The problem at this site is a greasy, shallow surface edged with acid. Two helices of the target offer mostly alanines, with a leucine and a valine among them, so there is little to grip except by close packing. Around them lie loops rich in aspartate and glutamate, which repel negative charge and leave polar groups needing partners. A binder has to satisfy both surfaces at once.

The target is a SgcJ/EcaC family oxidoreductase from Sphingomonas, and the binder is a nanobody, a single antibody domain that makes contact through three loops, CDR1, CDR2 and CDR3. Every structure and every binding effect described here is computed; none is measured. Residues are numbered sequentially along each chain, not by an antibody scheme.

Target sequence: MIDRAAADALCAALTAAWNAGDGDAFAAVFSPQADFVNVLGHHACGRDEIAAGHRGIFESVYKGSRNRFSVQDLRDLGGLALMHVKASLDVAEGPMAGAHEALMSVIVDDRDGEPCIVALHNTFVREMPDLKRS

Starting binder sequence: QVQLVESGGGLVQAGGSLRLSCAASGYTSTRHWIGWYRQAPGKERELVAGIYGSGILIYYADSVKGRFTISRDNAKNTVYLQMNSLKPEDTAVYYCAAGNPFANRDDYWGQGTQVTVSS

Co-folded model of the target and the binder:
Amino acid sequence: MIDRAAADALCAALTAAWNAGDGDAFAAVFSPQADFVNVLGHHACGRDEIAAGHRGIFESVYKGSRNRFSVQDLRDLGGLALMHVKASLDVAEGPMAGAHEALMSVIVDDRDGEPCIVALHNTFVREMPDLKRS
Amino acid sequence: QVQLVESGGGLVQAGGSLRLSCAASGYTSTRHWIGWYRQAPGKERELVAGIYGSGILIYYADSVKGRFTISRDNAKNTVYLQMNSLKPEDTAVYYCAAGNPFANRDDYWGQGTQVTVSS
């Protein structure tokens, strides 16, 4: 079973890779066949697609951004673990400029002696859409 | 059978540095967790820092972040804990522990090394 120290180490590695703008380092904590669903619902299939996608955003919309990933909760699933991770993202300029909060559901597998992420689903924290019309 | 031997403990003034070593013998895999724990008199043993075989995943307790650095030298089968800016509250017996490669747990423990930080 993954413990809190391993979950914190995963979040620290993601944080360091994001803040270095290093898509390959970001993807390195995922299993080769991992599934990643981003805030737009795009599904990256496997570590290579995860790396390419993050290289792309680090060279464009999130260039120079700062992020911090922190464990919210961790639950044993009998050989796998479910954790929820909060991301606090600061973007200095561009169409995504500002502060953003995200919540991720993350499945971790540590059965090979080193934990890795096998699935991650990311969602921006946002308010209900405004349904009023002027 | 895995054996772990700590070394590098001693007496040091506050603000000083020590480097602890954990030499492993027996077997090691690239996925072998090594953790440094400490126990002060009358206190529970606490995890201070840990490193997985790849060196990518590293854990630090909040009380030591920025002051302690864990690293490994796979050629020497040794894990190091560089301890800087030491405080009297870092005084403890320091143990290294290794995970069982089949159970990924801290199943093997060293005998411990004393670190004493004087004010």

In the starting model, CDR2 does most of the work. Binder Y52 packs against target E114 and P115, L57 sits among A9, L10, V29 and P115, and Y59 lies on A5 and D8. Binder S54 hydrogen-bonds to E114 through both its backbone and its side chain. From CDR3, N104 hydrogen-bonds to D110. This design is the first current lead.

Is it true that Y to N at position 52, L to I at 57 and Y to M at 59, all in CDR2, would leave binding to the target unaffected? The old residues cover E114 and P115, the A9/L10/V29/P115 patch, and A5 with D8, respectively.

Result: No, binding is predicted to drop, and by a large margin. The model finds no reliable placement for the variant, so there are no new contacts to read. Losing two aromatic rings and reshaping the leucine probably weakens the packing, but the trial cannot divide the blame.

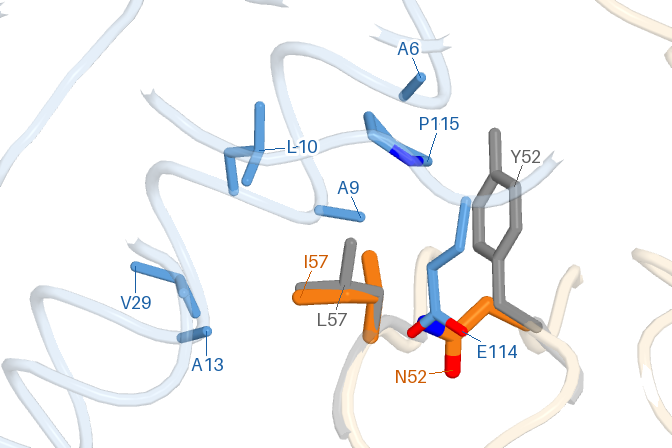
Y52N and L57I near target residues A9, L10, E114 and P115, with the old side chains in gray, the new ones in orange and the target in blue, laid onto the earlier design's pose. Here and below, any dashes link polar atoms that lie close in one sampled model; only those that persist from model to model count as bonds in the text.

Could you please describe how the Y to F variant at position 59 fares against the target compared with the current lead? The tyrosine touches A5 and D8, and this replacement removes only its hydroxyl.

Result: It is predicted to fare about equally. F59 still packs on A5 but no longer touches D8. The ring probably matters more here than the hydroxyl.

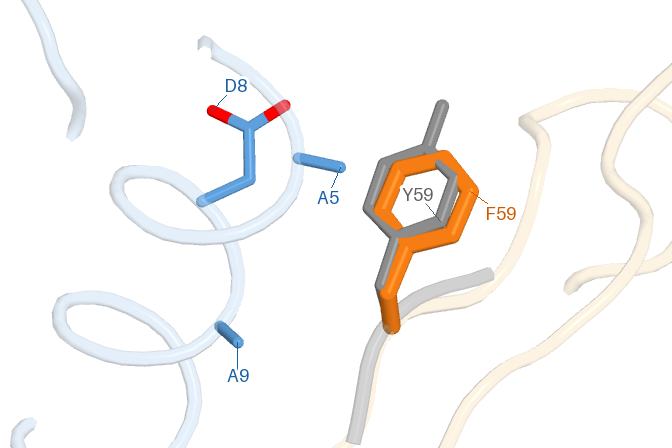
Y59F beside target residues A5, D8 and A9.

We are trying to decide which designs to keep, so may I ask whether the variant with I to V at position 56, L to V at 57 and N to S at 104 should bind the target worse than the current lead? I56 only grazes A13, A28 and V29, L57 fills the patch around L10, and N104 hydrogen-bonds to D110.

Result: Yes, far worse, by prediction. The variant has no dependable pose. All three new side chains are smaller, which may leave gaps, though no single replacement can be held responsible.

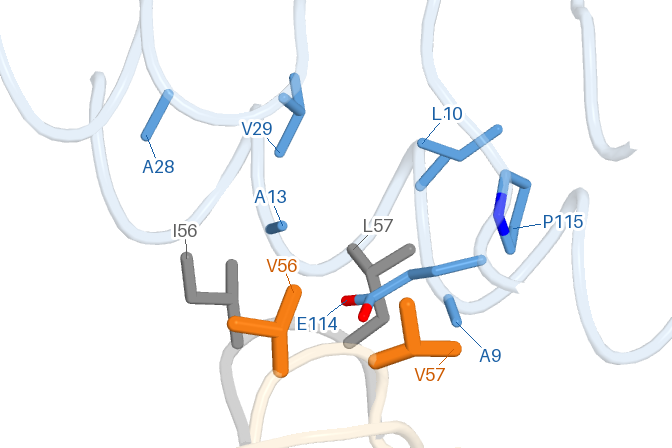
I56V and L57V near target residues A9, L10, A13, A28 and V29, laid onto the earlier design's pose.

Can Y to F at position 52 be regarded as beneficial for engagement of the target? This tyrosine in CDR2 packs on E114 and P115.

Result: No, it is predicted to be detrimental, though not drastically so. The modelled position of F52 is too uncertain to give contacts. The contacts don't explain the loss, since the tyrosine's hydroxyl has no recorded hydrogen bond to the target.

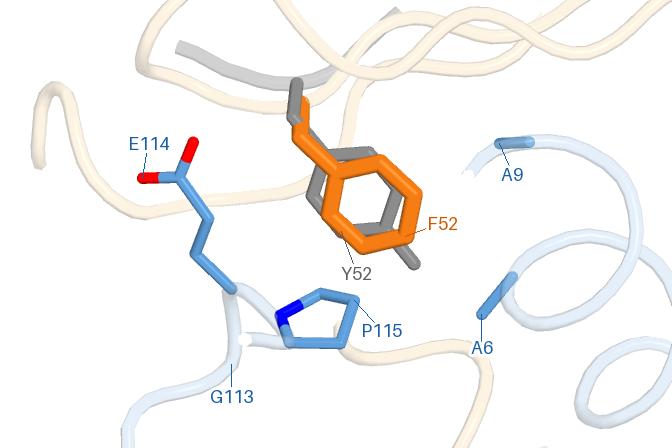
Y52F near target residues A6, A9, G113, E114 and P115.

Is it true that G to F at position 53, S to R at 54 and I to D at 58 would leave binding unaffected? In CDR2, G53 comes near E114, S54 hydrogen-bonds to it twice, and I58 brushes A9.

Result: No, binding is predicted to drop steeply. The pose cannot be trusted, so any attraction between R54 and E114 remains unseen. Two much bulkier side chains and a new acid near D8 are plausible causes, but they arrive together.

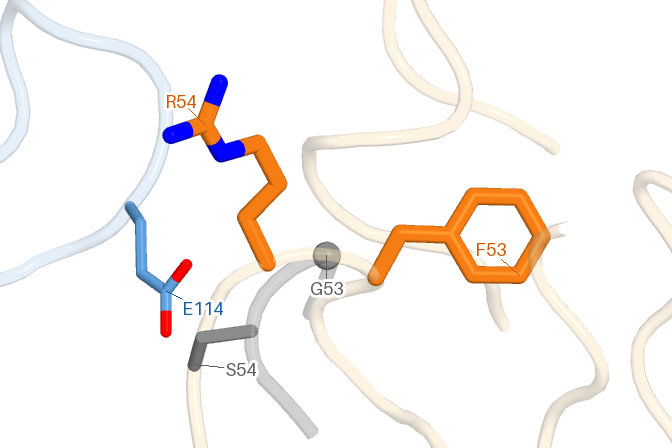
G53F and S54R beside target residue E114, laid onto the earlier design's pose.

How, does the F to S variant at position 102 fare against the target compared with the current lead? This phenylalanine is in CDR3 and makes no lasting contact with the target.

Result: It is predicted to fare better, and it becomes the current lead. The side chain of S102 hydrogen-bonds to the backbone of M1 and to D110, and it also packs on I2. A small polar group probably suits this loop edge better than an unused greasy ring.

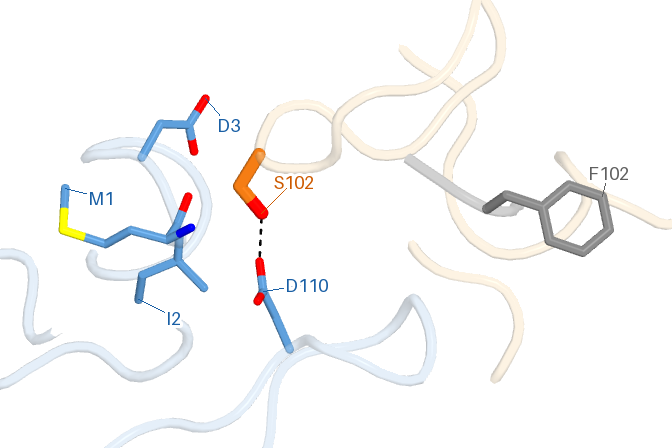
F102S near target residues M1, I2, D3 and D110, with the old binder laid onto the new pose.

Should the variant with I to L at position 56, I to T at 58 and Y to M at 59 bind the target worse than the current lead? I56 and I58 make only marginal contact, with A13, A28 and V29 and with A9, while Y59 now packs on A5 alone.

Result: Yes, far worse, by prediction. No pose is settled enough to interpret. Losing the ring at 59 may contribute, but the three replacements are not separated here.

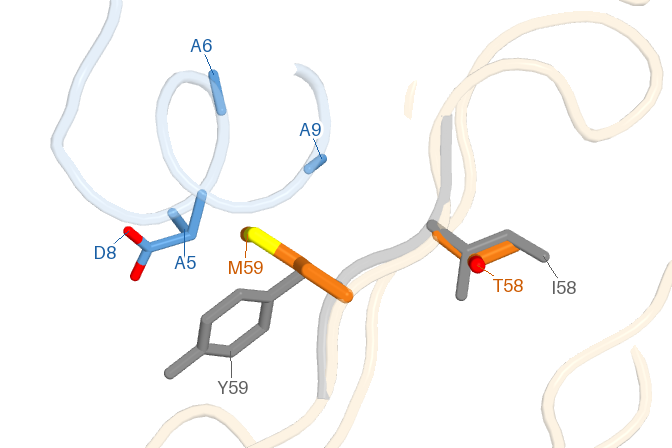
I58T and Y59M near target residues A5, A6, D8 and A9, laid onto the earlier design's pose.

Can W to R at position 33 be regarded as beneficial for engagement of the target? The tryptophan is in CDR1 and has no steady target contact.

Result: No, it is predicted to be detrimental. R33 does form a salt bridge with D3, as opposite charges should. Meanwhile Y52 gains packing on A6 and loses it on E114, and that loss may outweigh the new bridge.

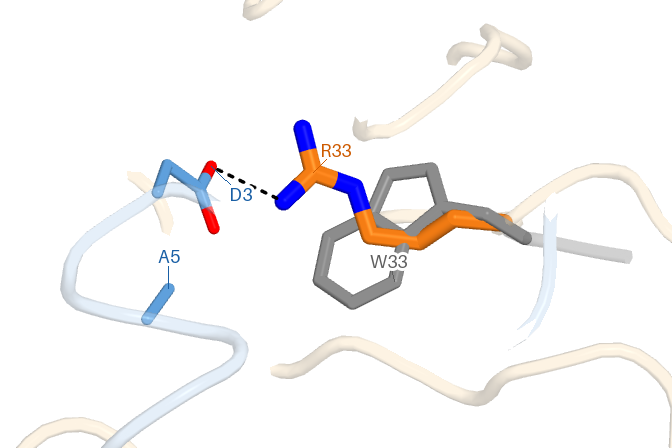
W33R beside target residues D3 and A5.

Is it true that Y to L at position 59 would leave binding unaffected? The tyrosine packs on A5 in the current lead.

Result: No, binding is predicted to drop. L59 still packs on A5, so the contact list looks unchanged. The likely difference is the missing aromatic ring, which phenylalanine had kept.

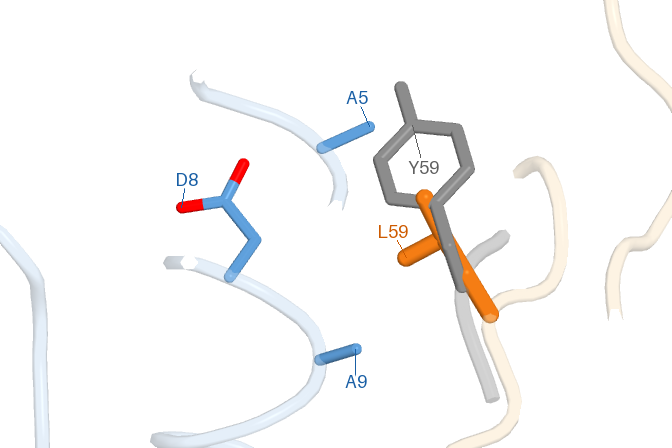
Y59L near target residues A5, D8 and A9.

How does the Y to M variant at the same position, 59, fare compared with the current lead? Again, the residue being replaced packs on A5.

Result: It is predicted to fare worse. M59 reaches both A5 and A6, so an extra contact does not rescue it. A flexible, non-aromatic chain is probably a poorer match than a flat ring.

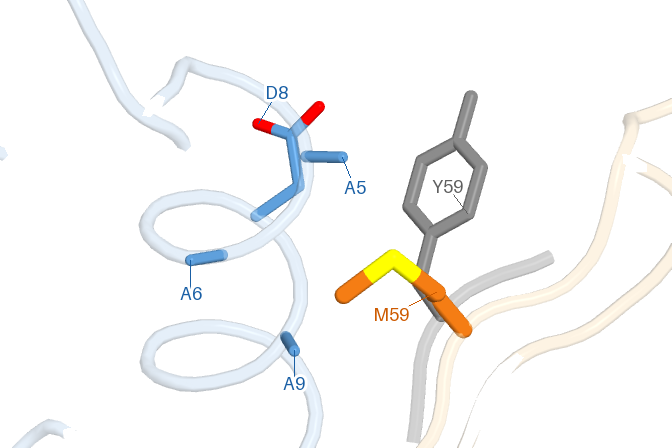
Y59M near target residues A5, A6, D8 and A9.

Should the L to N variant at position 57 bind the target worse than the current lead? This leucine in CDR2 packs on A9, L10 and P115.

Result: Yes, far worse, by prediction, and this time one replacement accounts for it. The model loses confidence in the pose altogether. A polar amide is probably a poor guest in such a greasy patch.

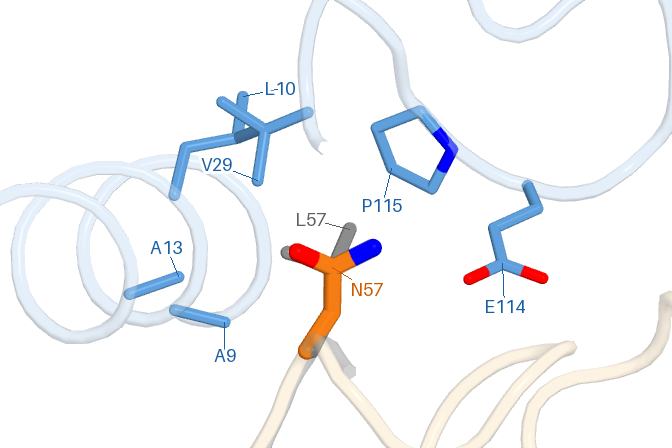
L57N near target residues A9, L10, A13, V29, E114 and P115, laid onto the earlier design's pose.

Can Y to F at position 52 together with I to K at 58 be regarded as beneficial? Y52 packs on E114 and P115, and I58 only skims A9.

Result: No, the pair is predicted to be inconsequential. The binder shifts: F52 now packs on I2, A5, A6 and P115, W33 packs on I2 and A5, and the backbone of G53 hydrogen-bonds to E114. K58 still only skims A9. The new packing probably offsets what is lost.

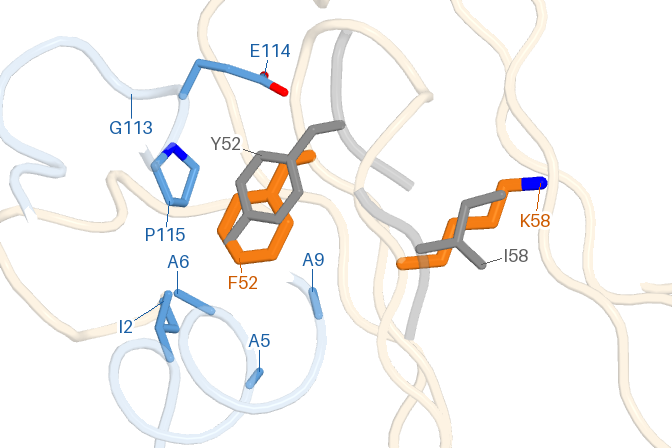
Y52F and I58K near target residues I2, A5, A6, A9, G113, E114 and P115.

Is it true that R to F at position 31 and G to K at 53 would leave binding unaffected? R31, in CDR1, has no steady target contact, and G53, in CDR2, lies at the margin of E114.

Result: No, binding is predicted to rise, and the double variant becomes the current lead. F31 still has no steady contact and K53 is still only marginal to E114. Lysine's positive charge near that acid may help, but the contacts do not show it, and the two replacements are not separated.

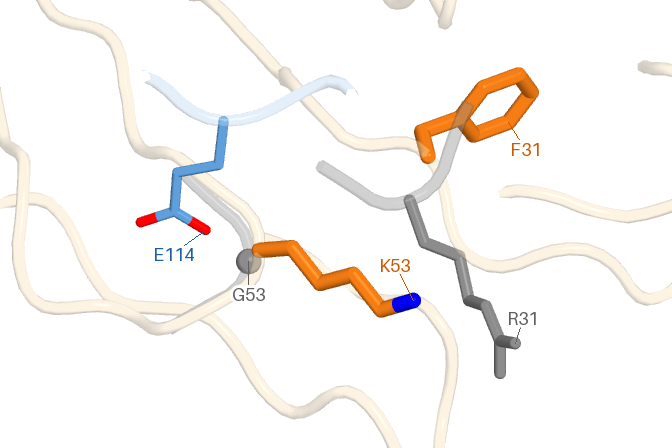
R31F and G53K, with target residue E114.

How does the variant with P to G at position 101, N to I at 104 and D to Y at 107 fare compared with the current lead? All three are in CDR3, and in this lead none has a steady target contact.

Result: It is predicted to fare about equally. The new residues make no steady contact either, which fits the flat outcome.

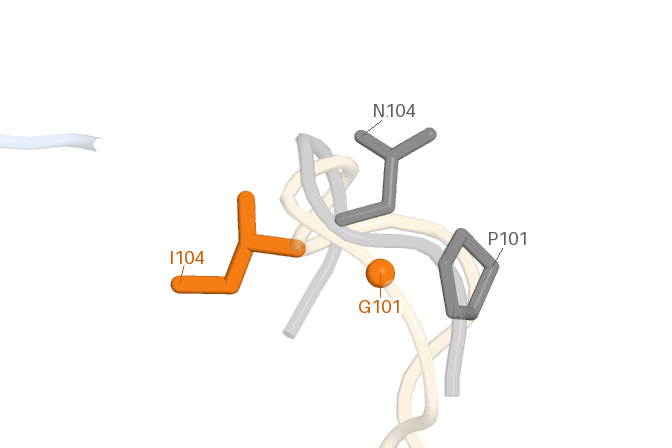
P101G and N104I, with no target residue close enough to be drawn.

Should the variant with only D to Y at position 107 bind the target worse than the current lead? The aspartate has no steady contact.

Result: No, about the same, by prediction. Y107 stays clear of the target, although S102 gains a hydrogen bond to the backbone of D110. That bond brings no visible benefit.

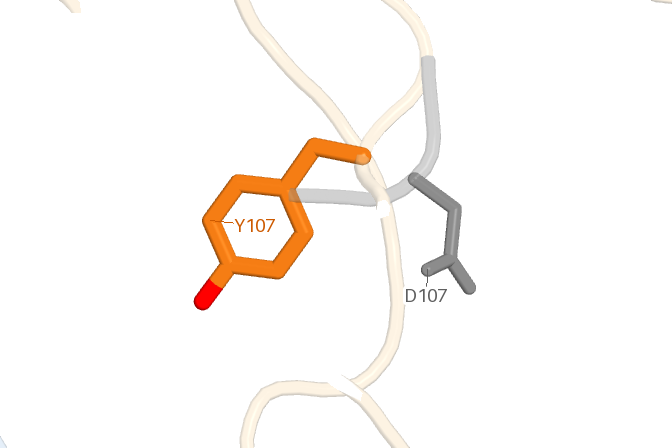
D107Y, with no target residue close enough to be drawn.

Can W to R at position 33, I to M at 34 and Y to F at 52 together be regarded as beneficial? W33 and I34, in CDR1, have no steady contact, while Y52 packs on E114 and P115.

Result: Yes, the set is predicted to be beneficial, and it becomes the current lead. R33 forms a salt bridge with D3, and F52 packs on A6 while keeping E114 and P115. M34 touches nothing steadily. Charge pairing and retained packing may work together here, though the trial credits only the set.

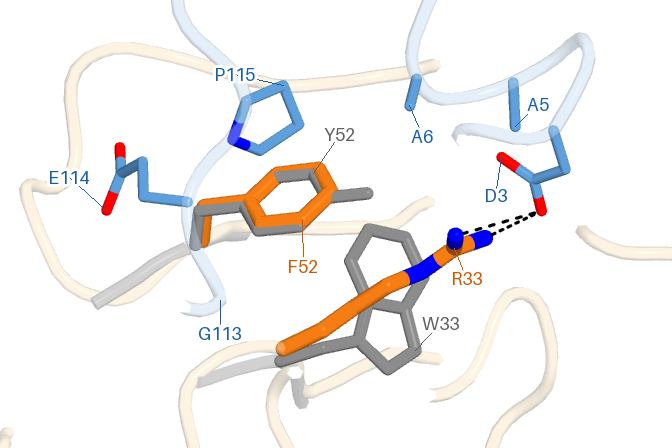
W33R and Y52F near target residues D3, A5, A6, G113, E114 and P115.

Is it true that H to G at position 32, P to G at 101 and R to E at 105 would leave binding unaffected? H32 and P101 pack on G113, and R105 has no steady contact.

Result: Yes, essentially unaffected, by prediction. G32 and G101 retain only a fringe contact with G113, and E105 has none. Packing against so small a residue probably contributes little.

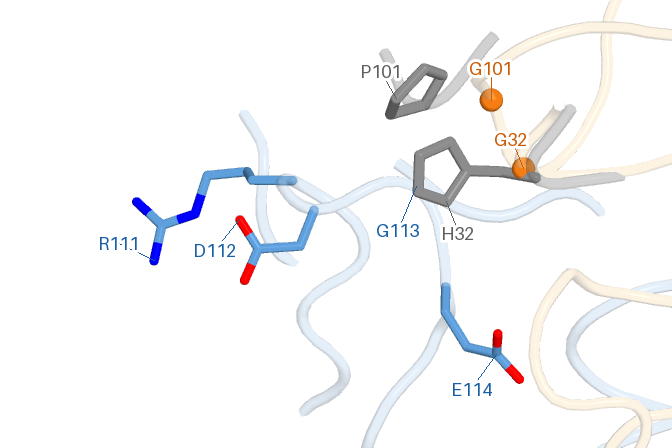
H32G and P101G near target residues R111, D112, G113 and E114.

The best design overall is therefore the lead that carries F102S, R31F, G53K, W33R, I34M and Y52F. It is predicted to bind far better than the starting design.

Best design sequence: QVQLVESGGGLVQAGGSLRLSCAASGYTSTFHRMGWYRQAPGKERELVAGIFKSGILIYYADSVKGRFTISRDNAKNTVYLQMNSLKPEDTAVYYCAAGNPSANRDDYWGQGTQVTVSS

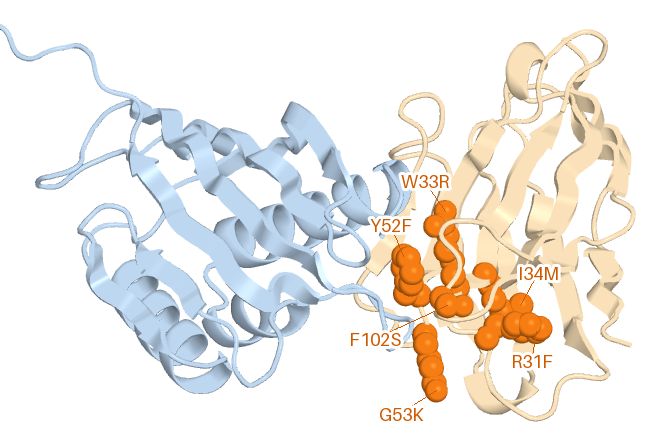
The whole complex, with the target in pale blue, the binder in pale orange and the side chains that differ from the start as orange spheres.

What does this target want from a binder? The predictions favor a greasy CDR2 core above all. Position 57 wants leucine, packed on A9, L10 and P115: asparagine alone is far worse, and isoleucine and valine appear only in sets that fail badly. Position 59 wants an aromatic ring on A5; phenylalanine matches tyrosine, while leucine and methionine fall short.

Position 52 also favors a ring, but the choice depends on its surroundings. Phenylalanine is worse alone in the starting design, neutral with K58, and part of a better set with R33 and M34. Arginine at 33 can pair with D3, yet it is worse alone, so it is best considered with its neighbors.

At the acidic edge, keeping S54 is the cautious choice, since it hydrogen-bonds to E114 in the best model and was replaced only within a failing set. Serine at 102 is favored over phenylalanine, although in the best model N104, not S102, contacts M1 and I2. Phenylalanine at 31 with lysine at 53 helps as a pair, for reasons the contacts leave open.

Positions 32, 101, 105 and 107 look tolerant. The things to avoid are a polar residue at 57, loss of the ring at 59, and, more tentatively, several simultaneous changes within CDR2, especially bulk at 53 and 54 or an acid at 58.